The starting design was an 89-residue, mostly helical minibinder that lay against a NIPSNAP family protein from Actinomycetes, touching it mainly through three helices and a C-terminal loop.

Target: MFYEIRRENGFPGKGDDLARSMADQVIPVHEANGMTVLGSFRIPDEDAVVWIRRFTSVAEKVEILEAVHESAEWQGIEEAVAGVVKNSETTRLEALPGSALQ

Starting design: QELSEEEEEEEEEEEEREKLLMQFFSEFFAMLKEAKKEGDEELLEAASDLFAELVNKAGFTMAEILKMRKKLKKANKGGKFSPKFLFFF

Folding the sequences together gives this model.
């Protein structure tokens, strides 16, 4: 079991549009395809959103993302999302002993 | 013409770079697909991490990844190859 923290970097001045797209479209589509999303956050004073995902294995991650990419919902929004998300950064995390998230 | 020659040279370099990137992505996702099929979890994890690192370090935007994925889909029409693992997310 592992976690990912992702930072989505928006185009300059598009942080509000990015946050709306992430909250209303991107994250709901991923959750609908079986992804466990632990939280999502707007970074104050930046055009960026951070969200945290949990996977039981890399194989599960690949299966979920394949389902997302094949879904009609994702294919219908993908170009619009690319208009607000410039690039992304992913950090893989594993729980420390005693962490409430295990 | 001088401008025409420079434009032609730049266009050739861009096309060659694009071909190399397409070949790299195709081979990379063929490796991931095989790793998934074989149940090689260690290779699947290593390849997934390498792809994420490459995207971050090379500075690919989401728009660039989508463009590349569309080109790979067209080049692989007929079911030879599916670049399904070219996820931005």
């Amino acid at each position: 079991m592992f976690y990912e923290i992702r930072r989505e970097n928006g185009f300059p001045g598009k942080g509000d549009d990015l946050a709306r797209s992430m909250a209303d479209q991107v994250i709901p589509v991923h959750e609908a395809n079986g992804m466990t999303v632990l939280g999502s956050f707007r970074i104050p004073d930046e055009d960026a959103v951070v969200w945290i995902r949990r996977f039981t294995s890399v194989a599960e991650k690949v299966e979920i993302l394949e389902a997302v990419h094949e879904s009609a919902e994702w294919q219908g929004i993908e170009e619009a999302v690319a208009g607000v998300v410039k690039n992304s950064e992913t950090t893989r995390l594993e729980a420390l002993p005693g962490s409430a998230l295990q | 013409q001088e401008l025409s020659e420079e434009e032609e040279e730049e266009e050739e370099e861009e096309e060659e770079r694009e071909k190399l990137l397409m070949q790299f992505f195709s081979e990379f996702f063929a490796m991931l697909k095989e790793a998934k099929k074989e149940g090689d979890e260690e290779l699947l994890e290593a390849a997934s991490d390498l792809f994420a690192e490459l995207v971050n370090k090379a500075g690919f935007t989401m728009a660039e990844i989508l463009k590349m994925r569309k080109k790979l889909k067209k080049a692989n029409k007929g079911g030879k190859f599916s670049p399904k693992f070219l996820f931005f997310f």

The binder's helices formed salt bridges with target E66, E78, E79 and R92, and binder M62 paired its backbone with that of target K86. The loop ended in three phenylalanines, the last reaching a largely hydrophobic pocket around target M22, V26 and W74. All structures and binding effects described here came from a prediction model, not from laboratory tests. Each mutant was compared with the parent, the best design up to that point.

The first mutant combined D49P, R69A and L86E. D49 had paired with target R92, R69 with target H69 and E78, and L86 had no lasting partner. Under these swaps, predicted affinity fell steeply, and the parent was kept. No reliable placement emerged. Lost salt bridges or a proline in the second helix may have been responsible.

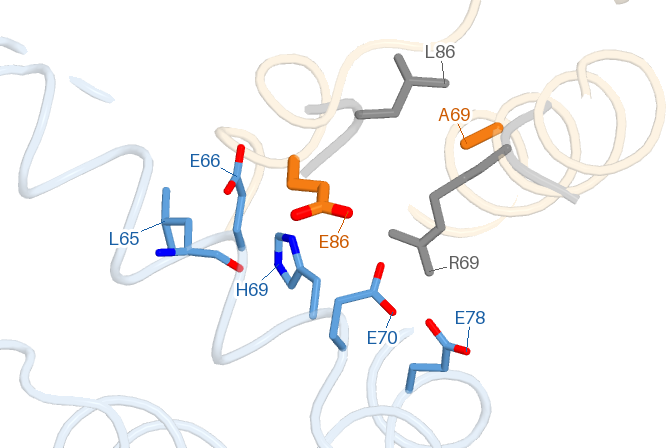
L86E and R69A near target H69, E70 and E78, with old side chains gray, new ones orange and target residues blue. In every panel, a dashed line is a polar contact in that particular model; the discussion ignores those that don't recur across predictions.

F89W enlarged the residue in the pocket formed by target M22, V26, W74 and their neighbors. With it, the modelled association seemed to hold, and the parent stayed. Tryptophan lay against target R6 and S88 instead, suggesting that filling the pocket was not essential.

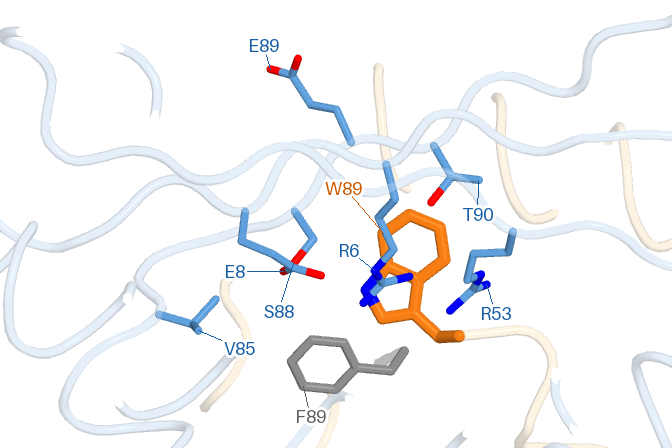
F89W near target R6, E8 and S88.

T61Q lengthened a strand residue resting on target K86. The swap was predicted to leave complex formation essentially unaffected and was not adopted. Glutamine touched the same lysine, which probably explains the tolerance.

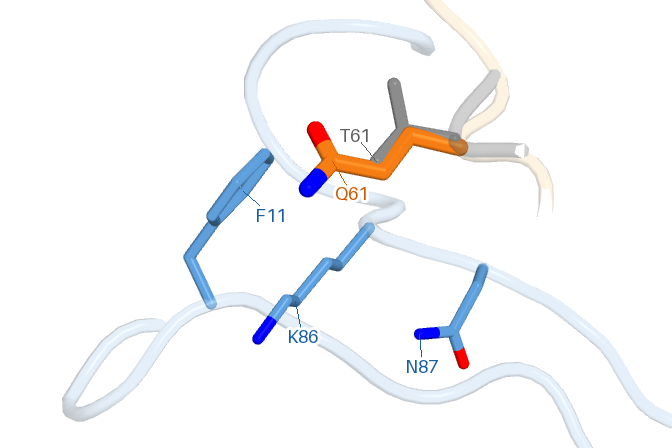
T61Q near target F11, K86 and N87.

L66S, R69D and F85P replaced two third-helix residues that met target E78 and a loop residue that touched target V62. The computed interaction suffered, and the mutant was dropped. S66 only grazed target E78, D69 lost its partners, and P85 shifted to target H69. An acid facing a glutamate plausibly contributed, though no swap was isolated.

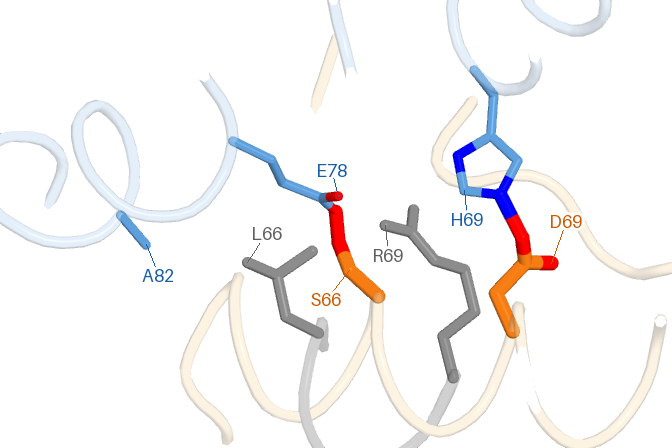
R69D and L66S near target H69, E78 and A82.

F88N removed a ring that lay across target V85, N87 and S88. In this mutant, the binder's predicted hold was weaker, so F88 stayed. Asparagine retained only the backbone hydrogen bond to target R6, pointing to lost nonpolar contact as the cost.

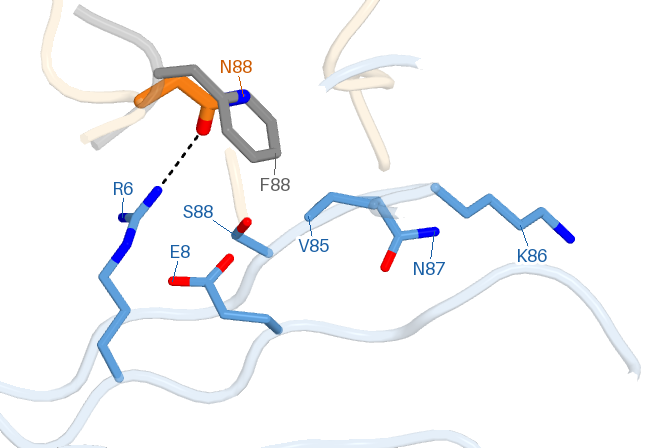
F88N near target R6, V85, N87 and S88.

K36R, E45K and L86H altered the salt-bridge partners of target E66 and R92, along with the unengaged L86. The mutant was predicted to bind about as well and was not retained. R36 kept its bridge, H86 met target H69, and K45 still touched target V58 while facing the like charge of target R92. The original charge pair at position 45 therefore seemed dispensable, unless the other swaps compensated.

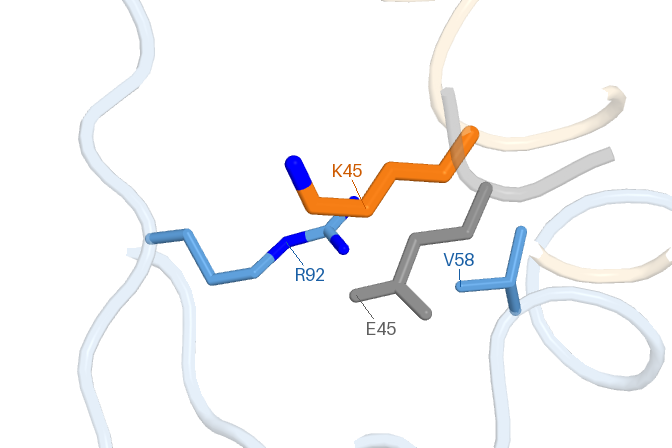
E45K near target V58 and R92.

M62D, L66K and R69H changed the third helix, where M62 had touched target W74, V81, A82 and V85, and the other two had met target E78. Under these swaps, computed affinity dropped sharply, and the parent stood. The binder could not be placed with confidence. Charging two nonpolar contacts while removing a salt bridge may have undone this face.

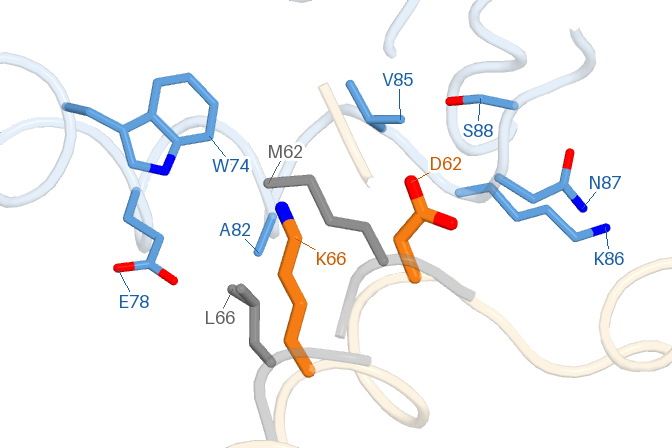
M62D and L66K near target W74, E78, A82 and V85.

F88Q put a longer amide in place of the ring on target V85, N87 and S88. With it, the modelled association seemed to deteriorate, and the swap was discarded. Glutamine formed hydrogen bonds to target R53 and K61, but these apparently did not make up for the aromatic surface.

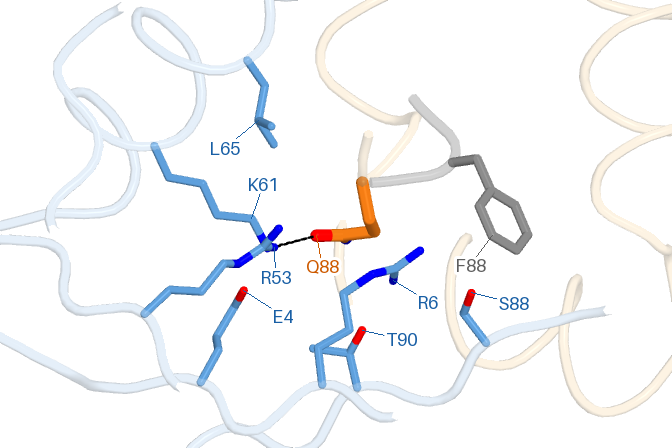
F88Q near target R6, R53 and K61.

F88D exchanged the same ring, and its contacts around target V85, for an acid. It was predicted to disfavor complex formation and was also discarded. Aspartate bridged to target R6 and K61 but sat near the like-charged target E4. All three polar replacements had now fared worse, consistent with a need for hydrophobic bulk here.

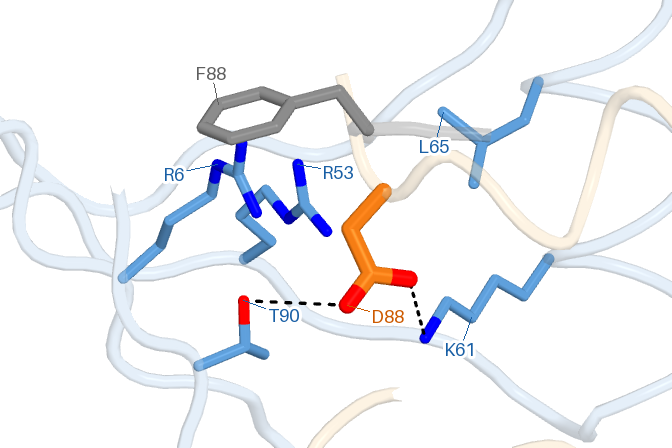
F88D near target R6, R53 and K61, with the old binder overlaid on the new pose.

E45L replaced a second-helix glutamate that touched target V58 and bridged to target R92. The predicted interaction benefited greatly, and this mutant became the parent. Leucine settled against target V58, K61 and V62, while binder N56 gained a hydrogen bond to the backbone of target S88. A better fit to this valine-rich helix face probably outweighed the lost bridge.

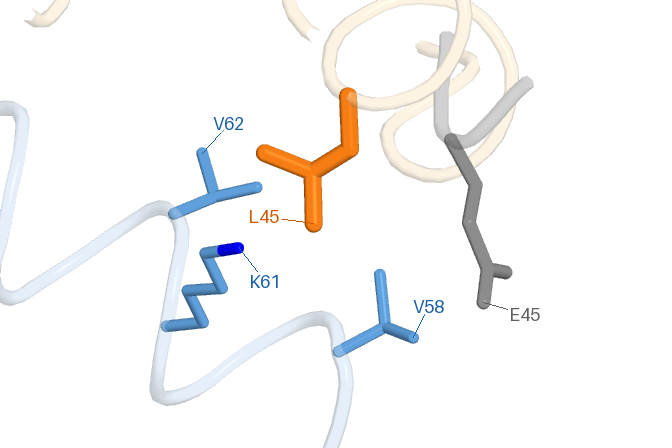
E45L near target V58, K61 and V62, with the old binder overlaid on the new pose.

E41M, N56D and M62Q changed residues that contacted, respectively, target A59, the target S88 backbone, and target V81, A82 and V85. In this mutant, the computed hold was far weaker, so the E45L parent remained. M41 added contact with target V58, D56 lost its hydrogen bond, and Q62 kept its backbone pairing and bonded to target S88 but left target V81 and A82. The aspartate side chain's inability to donate a hydrogen bond was one possible cause.

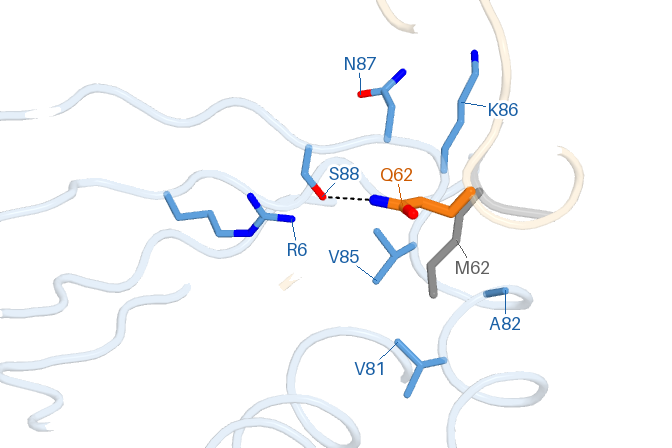
M62Q near target V85, K86 and S88.

M62V alone shortened the side chain lying on target V81, A82 and V85. The mutant was expected to bind about as well and was not adopted. Valine kept only target A82 and the backbone bond to target K86, so methionine's wider reach appeared unnecessary.

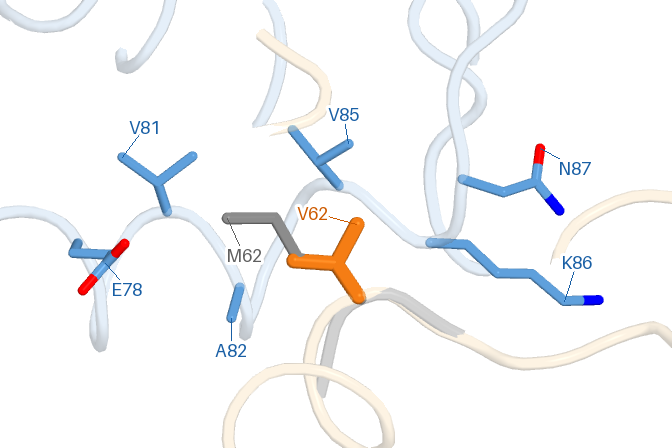
M62V near target V81, A82, V85 and K86.

L45E, S48Q and M62K reverted the leucine on target V58, K61 and V62, changed a serine with no stable contact, and replaced the methionine beside target V85. Under these swaps, predicted affinity moved upward, and the mutant became the parent. E45 now bridged to both target K61 and R92, while Q48 remained unengaged. K62 kept the backbone pairing, lay along target V85 and N87, and hydrogen-bonded to target S88. These contacts may have offset the like charges, target E4 near E45 and target R6 near K62. No single swap could be credited, and the contacts did not fully explain why the leucine could be given up.

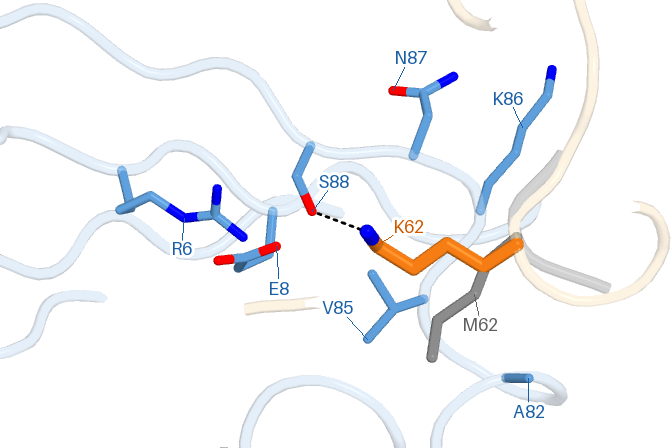
M62K near target R6, V85, K86, N87 and S88.

T61Q, F87M and F89N altered the residue on target K86, the ring on target L65, E66 and H69, and the ring in the pocket. With them, the modelled association seemed to hold, and the parent was retained. Q61 added target F11, M87 kept the same partners, and N89 hydrogen-bonded to target H30. Neither ring appeared to be required.

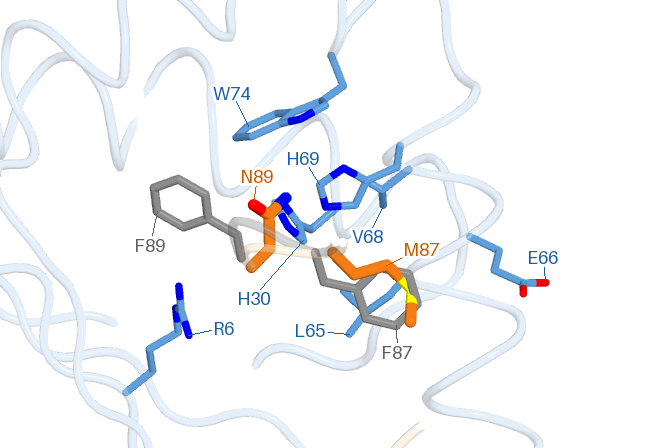
F89N and F87M near target H30, L65, H69 and W74.

F89T put a small polar residue in place of the ring contacting target M22, V26 and W74. It was predicted to leave complex formation largely unaffected and was not carried forward. Threonine merely brushed target H69, implying that the pocket contributed less than its extensive contacts suggested.

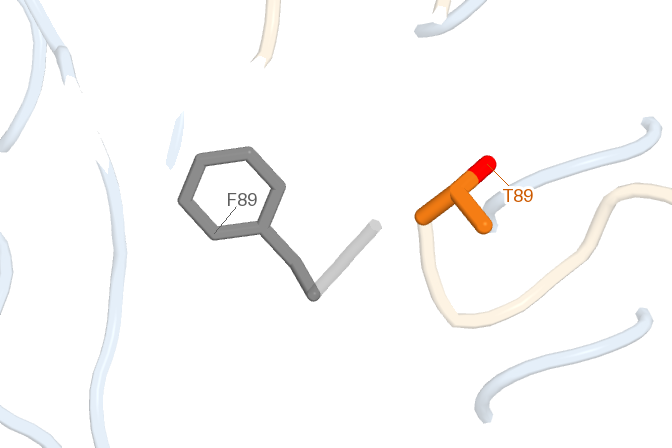
F89T, with the old binder overlaid on the new pose and no target residue close enough to draw.

E41P, F87P and F89T changed the residue touching target A59, the ring on target L65, E66 and H69, and the pocket ring. The computed interaction was about the same, and the parent stayed. P41 still met target A59, P87 disengaged, and T89 made a backbone hydrogen bond to target R6. Both neighbors of binder F88 thus seemed replaceable at once.

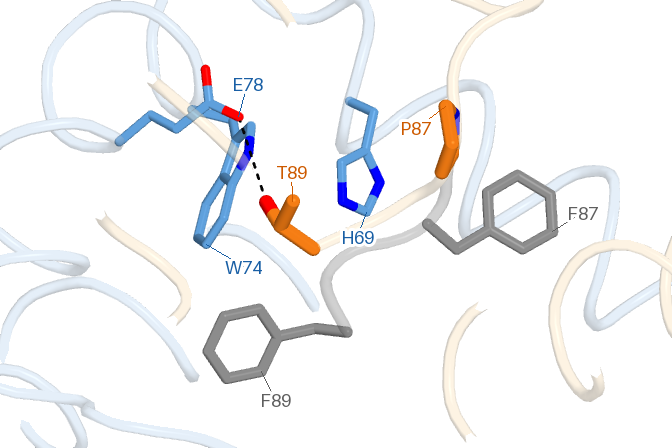
F89T and F87P near target H69, W74 and E78, with the old binder overlaid on the new pose.

E10L changed a first-helix residue with no persistent target contact. The binder's predicted hold was essentially unchanged, and the swap was set aside. Leucine found no partner either, presumably because the site lay outside the interface.

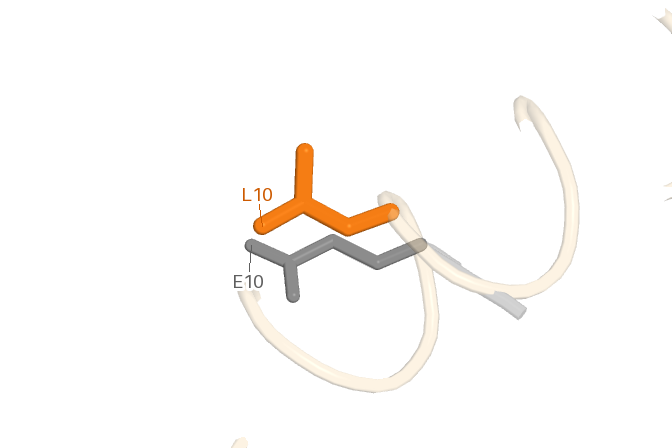
E10L, with no target residue close enough to draw.

E38K reversed the charge of another unengaged first-helix residue. The mutant was predicted to bind about as well and was not kept. Lysine also stayed clear of the target, so its charge probably mattered little.

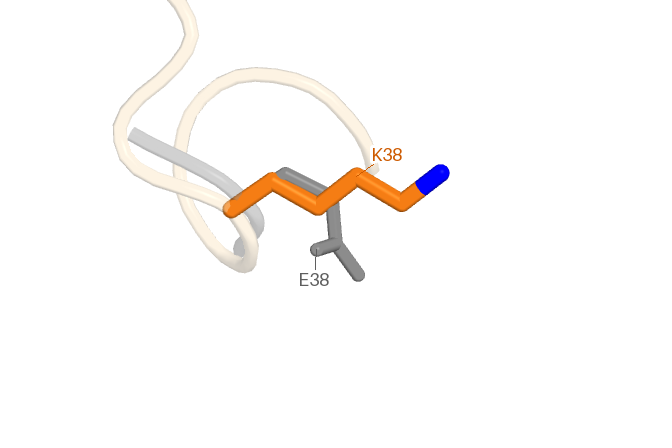
E38K, with no target residue near enough to show.

R69K, L86I and F87P changed the partner of target E78, a leucine grazing target H69, and the ring on target L65, E66 and H69. Under these swaps, computed affinity hardly moved, and the parent remained. I86 and P87 made no lasting contacts, whereas K69 preserved the salt bridge, suggesting that either basic residue could serve.

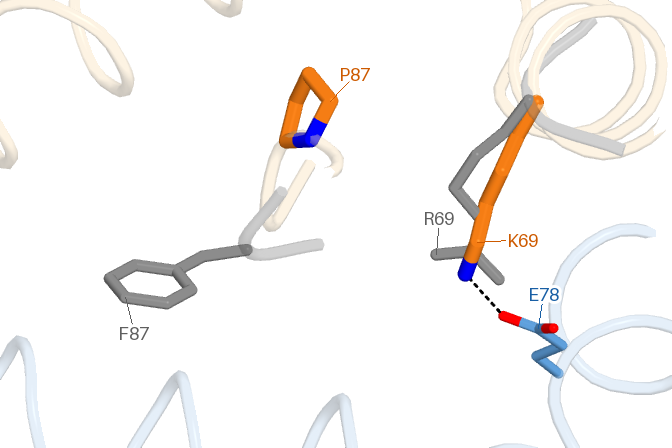
F87P and R69K near target E78, with the old binder overlaid on the new pose.

The best design overall was the L45E, S48Q and M62K mutant. Because position 45 had returned to glutamate, it differed from the start only by S48Q and M62K. It was predicted to bind far better than the starting design, with a confidently modelled interface.

Final design: QELSEEEEEEEEEEEEREKLLMQFFSEFFAMLKEAKKEGDEELLEAAQDLFAELVNKAGFTKAEILKMRKKLKKANKGGKFSPKFLFFF

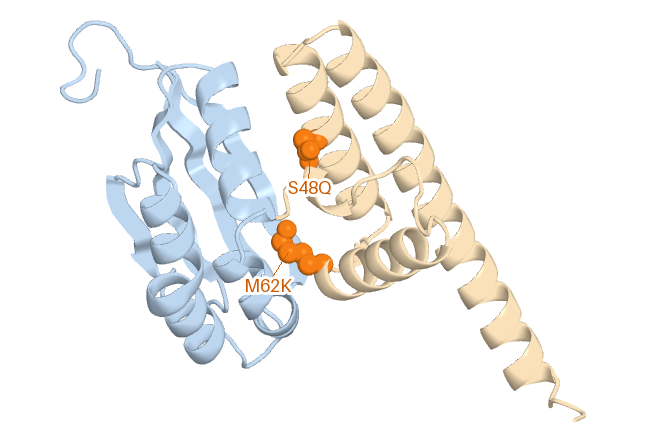
The final complex, with the target pale blue, the binder pale orange and side chains that differ from the start as orange spheres.

Taken together, the predictions favored a binder that engaged this target through its second and third helices and F88. Position 88 gave the clearest preference, with phenylalanine outperforming amides and an acid even when they made new polar bonds. Position 45 suited either leucine against target V58 and V62, the only single swap that improved predicted binding, or, alongside Q48 and K62, glutamate bridging target K61 and R92. At position 62, lysine, methionine and valine were all compatible with backbone pairing to target K86, and the best design carried lysine.

The favored designs also kept a basic residue at position 69 facing target E78, L66 beside it, and N56 bonded to the target S88 backbone, although that evidence came only from combined swaps. Binder positions 10, 38, 61, 87 and 89 tolerated the replacements tried. The predictions argued against polar residues at position 88 and, less certainly, against acids at positions 56, 62 and 69 or proline at position 49.